Q: The target is the CRISPR-associated endonuclease Csy4 from Halomonas.

Target sequence: MLTSHYVSMMYRPNPEMAPGIVFSELVGKLHQALAELAESSVGISFPGYSLAPVGLGYELRLHGPEERLGALMAHPWQRGVRDHLIVSDVLPVPEDVQGHRIVKRRQFKVNLDRDRRRWCRRHGKGWEEALQALPDSVADVPNLPYVRLQSRTNGQHFVLNIETQPLSSVATTEGGFNRYGLSAGASVPWF

Starting minibinder: MADEMLDQLEKFVDEYTKKNAKHYLFLFKKITDKDFEYLIYHSKDKKRAKRVKKAIKKIVKEAEQ

Predicted complex (target, then binder):
């Protein structure tokens, strides 16, 4: 069974790092571990995911087969952030789940950097001025919960917008998960 | 931030007691006294924080019977 088990990772309150920073670090480290292990059967979810107010909540769950989660958790990938988390054992998914959801990366077709380059040419001004004139908020797109990551190949910072789709009574397993643990077709149990 | 975490813990307690969400038990067992001291110290309503602590401790104690 693809998502028979889970690991819960709960934010531990501390004065140094807010939850969004902790989960951004955690997802970045998870990505490195999933890539190193060539793992496509481990997904993530955020049970406290909310659009009002916008946020990921205070819990990240890993979903997958017992053996794959066991191997992942034996890898020391979360070192450096573990002190900011309360981490469960690998546990079976409850029998009475609410249903299943697809948790995926959402990308928008707006290209603000192209618009900012155009703004610079039109006004004869620099990039920082363009960022202030055309902040991310001028894109006509929904404001979603997100993590901030750094690309492994070019070092650029980027935002990983997260969409949690509506509850379904039917689990989907086709497509699995990508190397961020976000759906490439597979759902996670919701409970 | 302490207050937002207390909001979440109260929600988990409500789900545990009212909706039989037993899967939160592992979390409740892993919250340390030091974690509670941090939440109490930094909360705006310390009586609320202490009530949340008491509710969680009661849940853990009853589950061990």
């Amino acid at each position: 069974m693809l998502t028979s088990h889970y690991v819960s990772m709960m934010y531990r309150p501390n004065p140094e790092m807010a939850p969004g920073i902790v989960f951004s670090e955690l997802v970045g480290k998870l990505h490195q571990a999933l890539a190193e292990l060539a793992e496509s059967s481990v997904g993530i979810s955020f049970p406290g995911y909310s659009l009002a107010p916008v946020g990921l909540g205070y819990e990240l769950r890993l979903h997958g087969p017992e053996e794959r989660l066991g191997a992942l958790m034996a890898h020391p990938w979360q070192r450096g952030v573990r002190d900011h988390l309360i981490v469960s054992d690998v546990l079976p998914v409850p029998e009475d789940v609410q249903g299943h959801r697809i948790v995926k990366r959402r990308q928008f077709k707006v290209n603000l950097d192209r618009d900012r380059r155009r703004w610079c040419r039109r006004h004869g001004k620099g990039w920082e001025e363009a960022l202030q004139a055309l902040p991310d908020s001028v894109a006509d797109v929904p404001n979603l919960p997100y993590v901030r990551l750094q690309s492994r190949t070019n070092g650029q910072h980027f935002v990983l917008n997260i969409e949690t789709q509506p509850l379904s009574s039917v689990a989907t397993t086709e497509g699995g998960f990508n190397r961020y643990g976000l759906s490439a077709g597979a759902s996670v149990p919701w409970f | 931030m302490a207050d937002e975490m207390l909001d979440q813990l109260e929600k988990f307690v409500d789900e545990y007691t009212k909706k039989n969400a037993k899967h939160y038990l592992f979390l409740f067992k892993k919250i340390t006294d030091k974690d509670f001291e941090y939440l109490i110290y930094h909360s705006k309503d310390k009586k609320r924080a202490k009530r949340v602590k008491k509710a969680i401790k009661k849940i853990v104690k009853e589950a061990e019977q």

A: Every structure and binding outcome here is a computed prediction, not a measurement.

Q: In the first trial, does the binder substitution Phe26→Leu weaken or strengthen binding?

A: It greatly weakens predicted binding. Phe26, in the binder's second helix, rests against target Ser8, Ser88 and Leu91. With leucine, the binder has no reliable placement, which suggests that this patch needs a broader side chain.

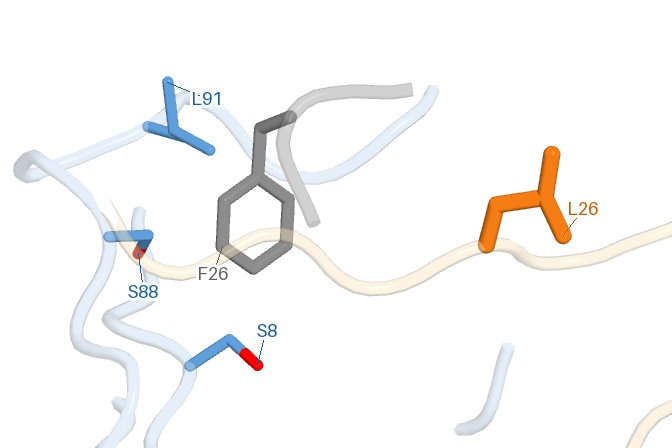
Phe26→Leu is overlaid on the earlier pose, with the old side chain gray, the new one orange, and target Ser8, Ser88 and Leu91 blue. Each close-up shows one of several predicted models, with close polar atoms joined by dashes; only those that persist from model to model count as bonds in the text.

Q: Would you expect Met1→Tyr, Met5→Trp and Phe12→Met together to destabilise the complex?

A: No, the complex is likely stabilised, and this becomes the parent sequence for further substitutions. At the binder's tip, Tyr1 touches target Ala18 instead of Tyr11 and Pro19. In the first helix, Trp5 keeps target Met10 and Pro13, trades Tyr58 for Ile86, and hydrogen-bonds to the Tyr11 backbone. Position 12 still meets target Met10. No single substitution can take the credit.

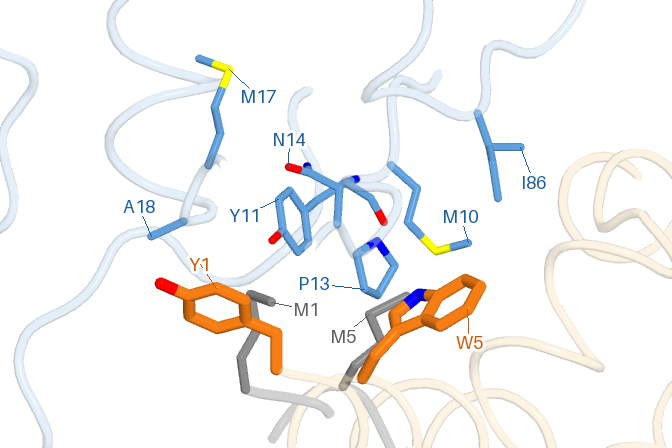
Met5→Trp and Met1→Tyr are shown with target Met10, Tyr11, Pro13, Ala18 and Ile86.

Q: How does Lys30→Glu compare with the parent sequence in affinity?

A: It is predicted to fall short. Lys30, in the binder's second helix, touches target Ile86 and forms a salt bridge with Asp89. Glutamate keeps the first contact but cannot pair with another acid, which probably explains the loss.

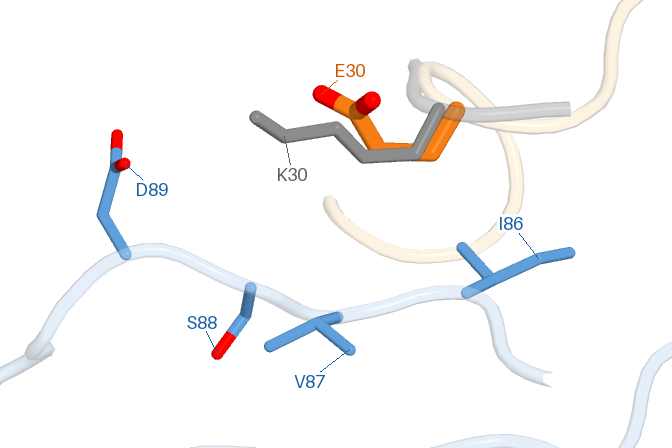
Lys30→Glu appears beside target Ile86 and Asp89.

Q: Does Lys30→Tyr make the binder stick better?

A: No, modelled binding is worse. Tyrosine also keeps target Ile86 and loses the bridge to Asp89. Since it is neutral, losing the positive charge seems costly even without repulsion.

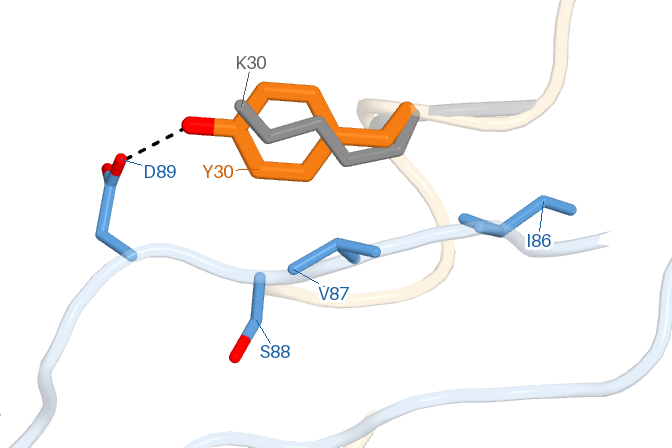
Lys30→Tyr appears beside target Ile86 and Asp89.

Q: Do Asn20→Gly, His23→Tyr and Arg48→Lys weaken or strengthen binding?

A: They sharply weaken predicted binding, leaving no dependable pose. Binder His23, in the second helix, lies against target Pro94 and Phe191, whereas the binder's loop residue Asn20 and fourth-helix Arg48 make no consistent contact. That makes position 23 a suspect, although glycine could also loosen the fold.

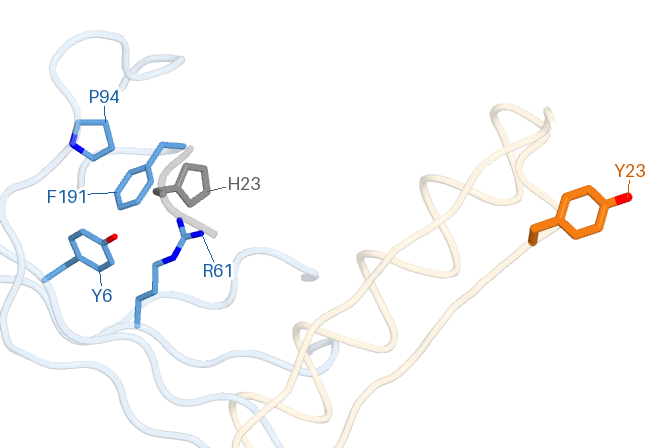
His23→Tyr is overlaid on the earlier pose near target Tyr6, Arg61, Pro94 and Phe191.

Q: Would Glu4→Ile, His23→Asp and Leu27→His destabilise the complex?

A: Yes, likely severely. In the parent sequence, first-helix Glu4 touches target Tyr58, His23 meets target Pro94 and Phe191, and second-helix Leu27 covers target Ser8 and Met10. The variant's placement is too uncertain to describe, but more polar side chains at 23 and 27 may suit these largely nonpolar partners poorly.

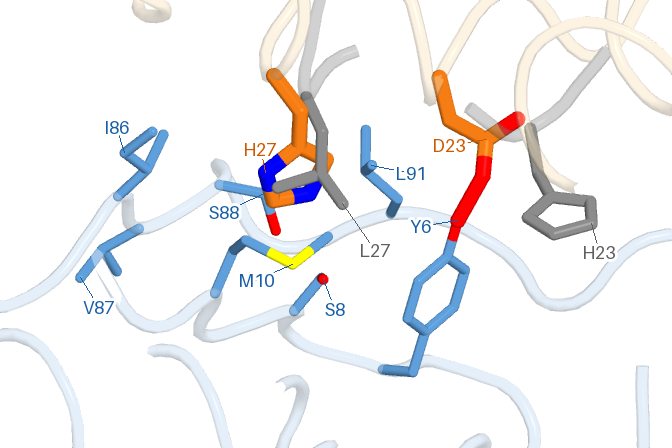
Leu27→His and His23→Asp are shown with target Tyr6, Ser8, Met10 and Leu91.

Q: How does a variant with Tyr1→Phe, Trp5→Met and His23→Arg compare with the parent sequence?

A: Its predicted affinity falls far short. Binder Phe1 keeps target Ala18 and adds Pro19. Binder Met5 touches target Met10, Tyr11, Pro13 and Tyr58, but lacks tryptophan's hydrogen bond and Ile86 contact. Binder Arg23 loses target Pro94 and sits close to the target's positively charged Arg61. Repulsion is plausible, though this trial does not isolate it.

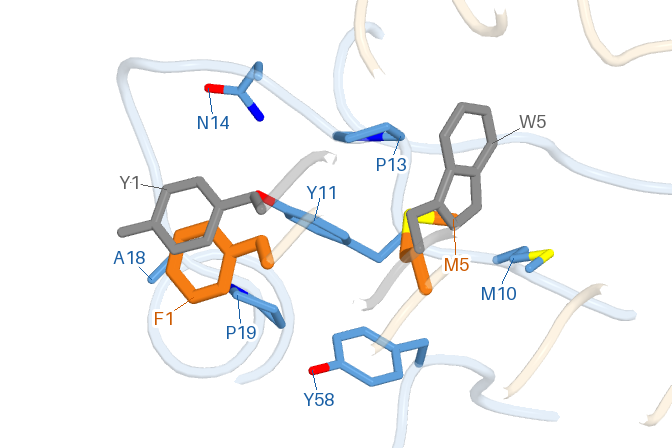
Trp5→Met and Tyr1→Phe are shown with target Met10, Tyr11, Pro13, Ala18, Pro19 and Tyr58.

Q: Do Gln8→Met, Leu27→Pro and Tyr38→His improve the binder's grip?

A: No, they make computed binding worse. First-helix Met8 keeps target Tyr58 and adds Met10, while Pro27 keeps target Met10 but loses Ser8. In the binder's third helix, Tyr38 lies against target Pro13 and Asn14, whereas histidine only grazes Pro13. Reduced packing and proline's tendency to disrupt helices could both contribute.

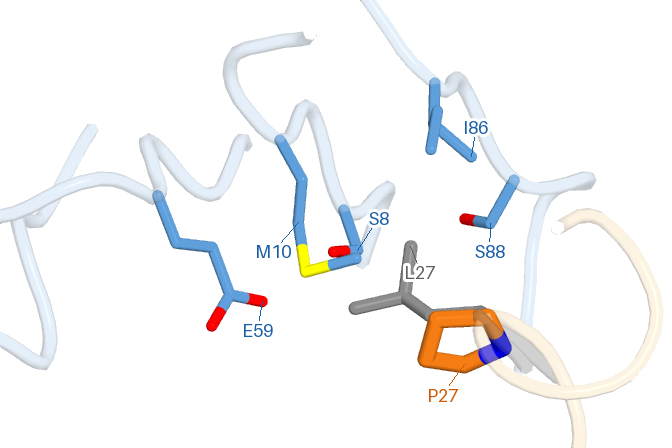
Leu27→Pro is shown near target Ser8, Met10 and Ile86.

Q: Does Leu27→Tyr alone weaken or strengthen binding?

A: It weakens predicted binding substantially. Tyrosine keeps target Met10 and exchanges Ser8 for Ile86. Elsewhere, two hydrogen bonds appear, but binder Leu9 loses target Met10 and binder Tyr38 loses target Asn14. The larger ring may shift how the helices sit.

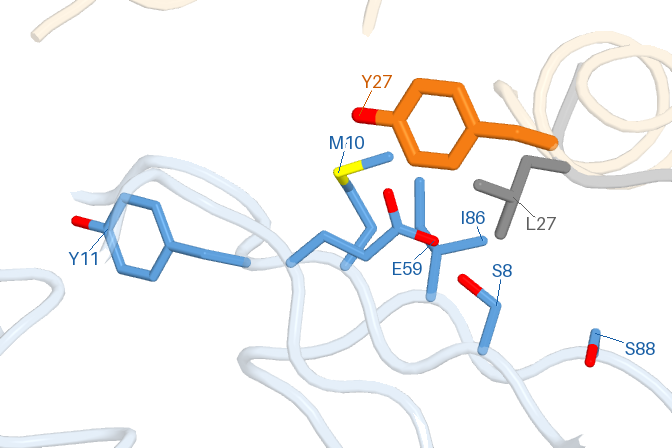
Leu27→Tyr is shown near target Ser8, Met10 and Ile86.

Q: Would you expect Met12→Lys, Phe26→Lys and Lys30→Asn to destabilise the complex?

A: Yes, a large loss is predicted, with no trustworthy bound arrangement. The original side chains touch target Met10, Leu91 and Ile86, respectively. Removing both the ring at 26 and the charge that pairs with target Asp89 is a likely cause, consistent with the earlier single substitutions.

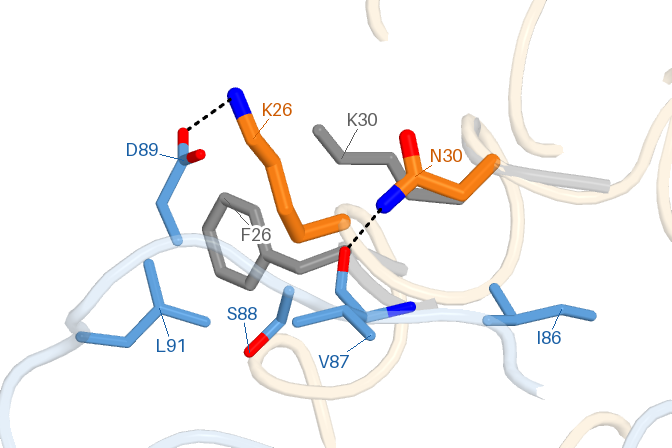
Lys30→Asn and Phe26→Lys appear with target Ile86, Asp89 and Leu91.

Q: How does Asp35→Glu compare with the parent sequence in affinity?

A: It falls far short in the prediction. At this third-helix position, both acids touch target Arg12 and form a salt bridge with it. Binder Lys30 even gains a hydrogen bond to the target's Val87 backbone, so the contacts do not explain the drop.

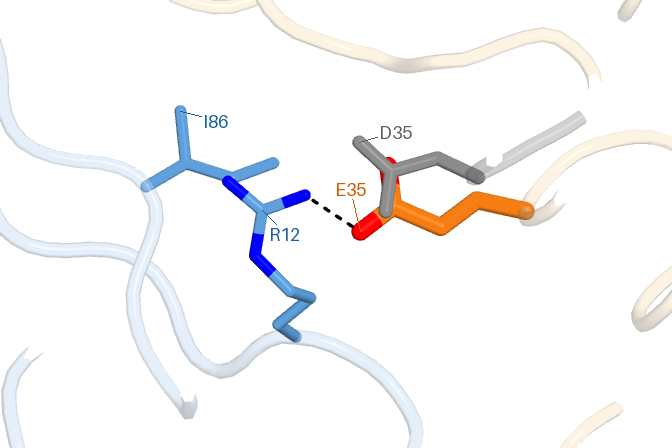
Asp35→Glu is shown with target Arg12 and Ile86.

Q: Do Glu4→Met, Thr32→Glu and Tyr38→Phe make the binder stick better?

A: No, predicted binding is much worse. In the parent sequence, Glu4 meets target Tyr58, loop residue Thr32 brushes target Arg12, and Tyr38 contacts target Pro13 and Asn14. The variant cannot be positioned reliably, leaving the cause unresolved.

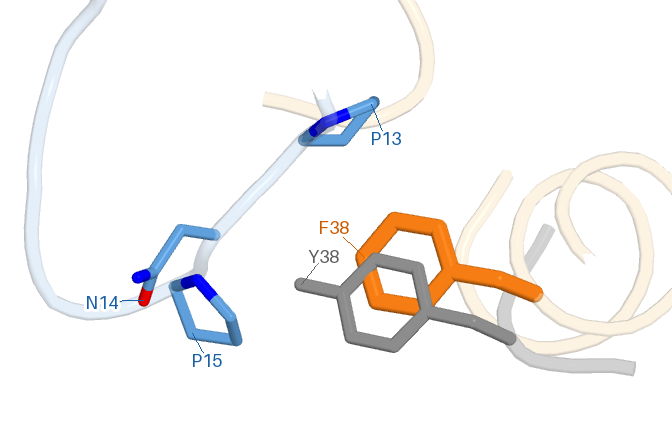
Tyr38→Phe appears beside target Pro13, Asn14 and Pro15.

Q: Does Phe26→Trp weaken or strengthen binding?

A: It greatly strengthens predicted binding and joins the parent sequence. Phenylalanine in this background touches only target Leu91, while tryptophan also reaches Ser8, Ile86, Val87 and Ser88. Binder Lys30 gains a hydrogen bond to the target's Val87 backbone. The double ring probably covers these strands more fully, outweighing a few contacts lost elsewhere.

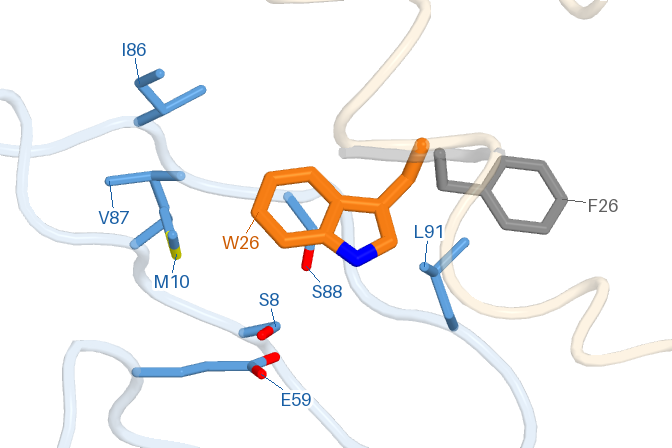
Phe26→Trp is shown with target Ser8, Ile86, Val87, Ser88 and Leu91.

Q: Would Glu4→Asp, Lys30→Glu and Tyr38→Phe destabilise this complex?

A: Yes, it is likely destabilised. Binder Asp4 adds a hydrogen bond to target Tyr58, and Phe38 extends from target Pro13 to Asn14 and Pro15. However, binder Glu30 loses the bridge to target Asp89 and the bond to Val87, and binder Trp26 loses target Leu91. The charge reversal is a reasonable suspect, given its earlier result alone.

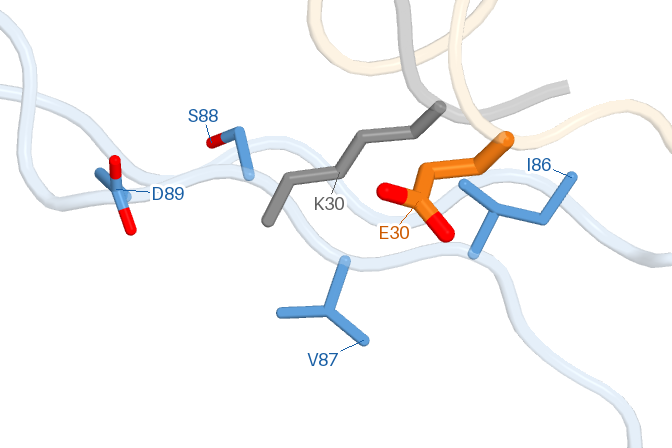
Lys30→Glu appears with target Ile86, Val87 and Asp89.

Q: How does Met12→Lys alone compare with the parent sequence?

A: It matches it closely in predicted affinity and is not carried forward. Methionine rests on target Met10, while lysine only skims Met10 and Glu59. Methionine's packing here seems dispensable.

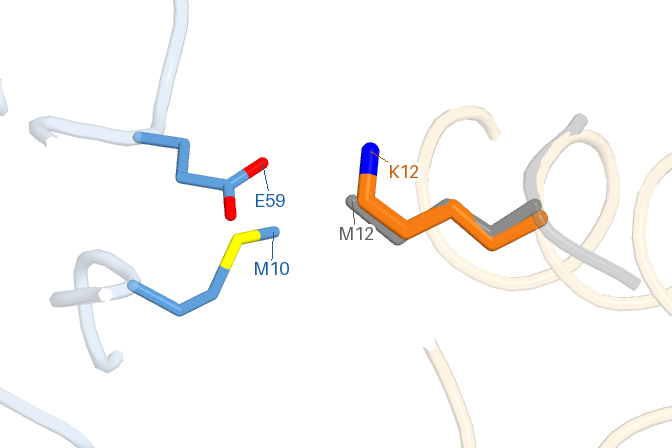
Met12→Lys is shown beside target Met10 and Glu59.

Q: Do Trp5→Met, Met12→Lys and Tyr24→Glu together make the binder stick better?

A: Yes, they improve modelled binding, and all three are kept. Binder Met5 retains target Met10 and Pro13 but gives up Ile86 and the Tyr11 hydrogen bond. Binder Lys12 preserves the contact with target Met10 and adds a salt bridge to Glu59. In the second helix, Tyr24 only brushes target Arg61, and its glutamate replacement lies near target Glu59, a potentially repulsive pairing. The new bridge may outweigh these costs, but lysine alone makes little difference, so the gain belongs to the combination.

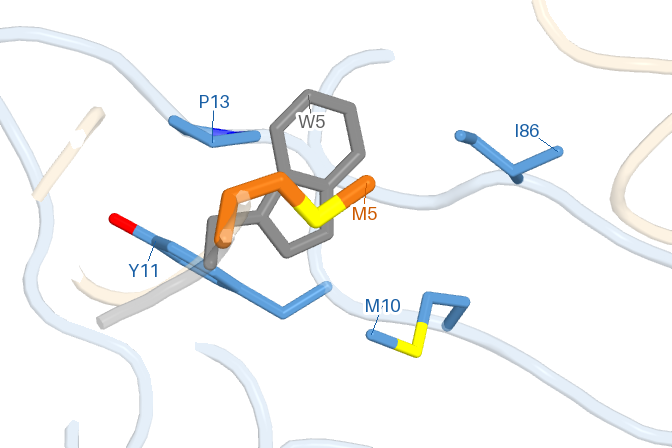
Trp5→Met is shown with target Met10, Tyr11, Pro13 and Ile86.

Q: Which design is best overall?

A: The one carrying Met1→Tyr, Phe12→Lys, Tyr24→Glu and Phe26→Trp, with position 5 back at methionine. It is predicted to bind far better than the starting design, with a confidently modelled interface.

Final sequence: YADEMLDQLEKKVDEYTKKNAKHELWLFKKITDKDFEYLIYHSKDKKRAKRVKKAIKKIVKEAEQ

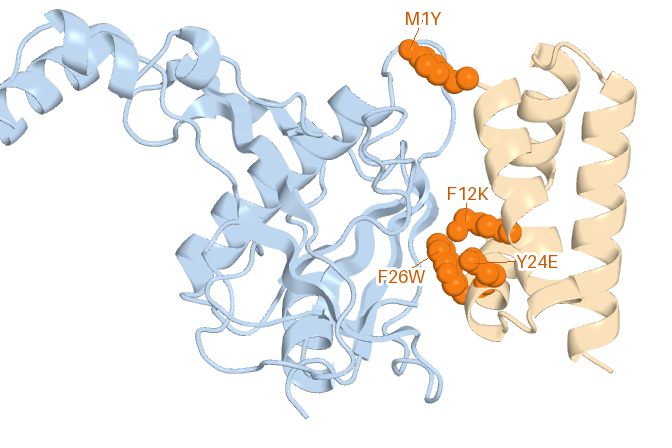
The whole final complex shows the target in pale blue and the binder in pale orange, with side chains that differ from the start as orange spheres.

Q: What does this target want from a binder?

A: The predictions favor a second helix fitted closely to the target's strands. Binder position 26 prefers a large aromatic, with tryptophan spanning target Ser8, Ile86, Val87, Ser88 and Leu91. Beside it, they favor leucine at 27 against target Met10 and Ile86, and lysine at 30 to pair with target Asp89. In the third helix, aspartate at 35 suits target Arg12 much better than the longer glutamate.

Support for binder His23, against target Pro94 and Phe191, and binder Tyr38, along target Pro13 to Pro15, is less direct, because their replacements occur only in combinations. The first helix appears more tolerant: methionine or tryptophan at 5 covers target Met10 and Pro13, and lysine at 12 can reach target Glu59.

The predictions argue against shrinking position 26 to leucine, enlarging 27 to tyrosine, removing the positive charge at 30 or lengthening 35. More tentatively, they discourage a charged side chain at 23 or 26 and a proline at 27.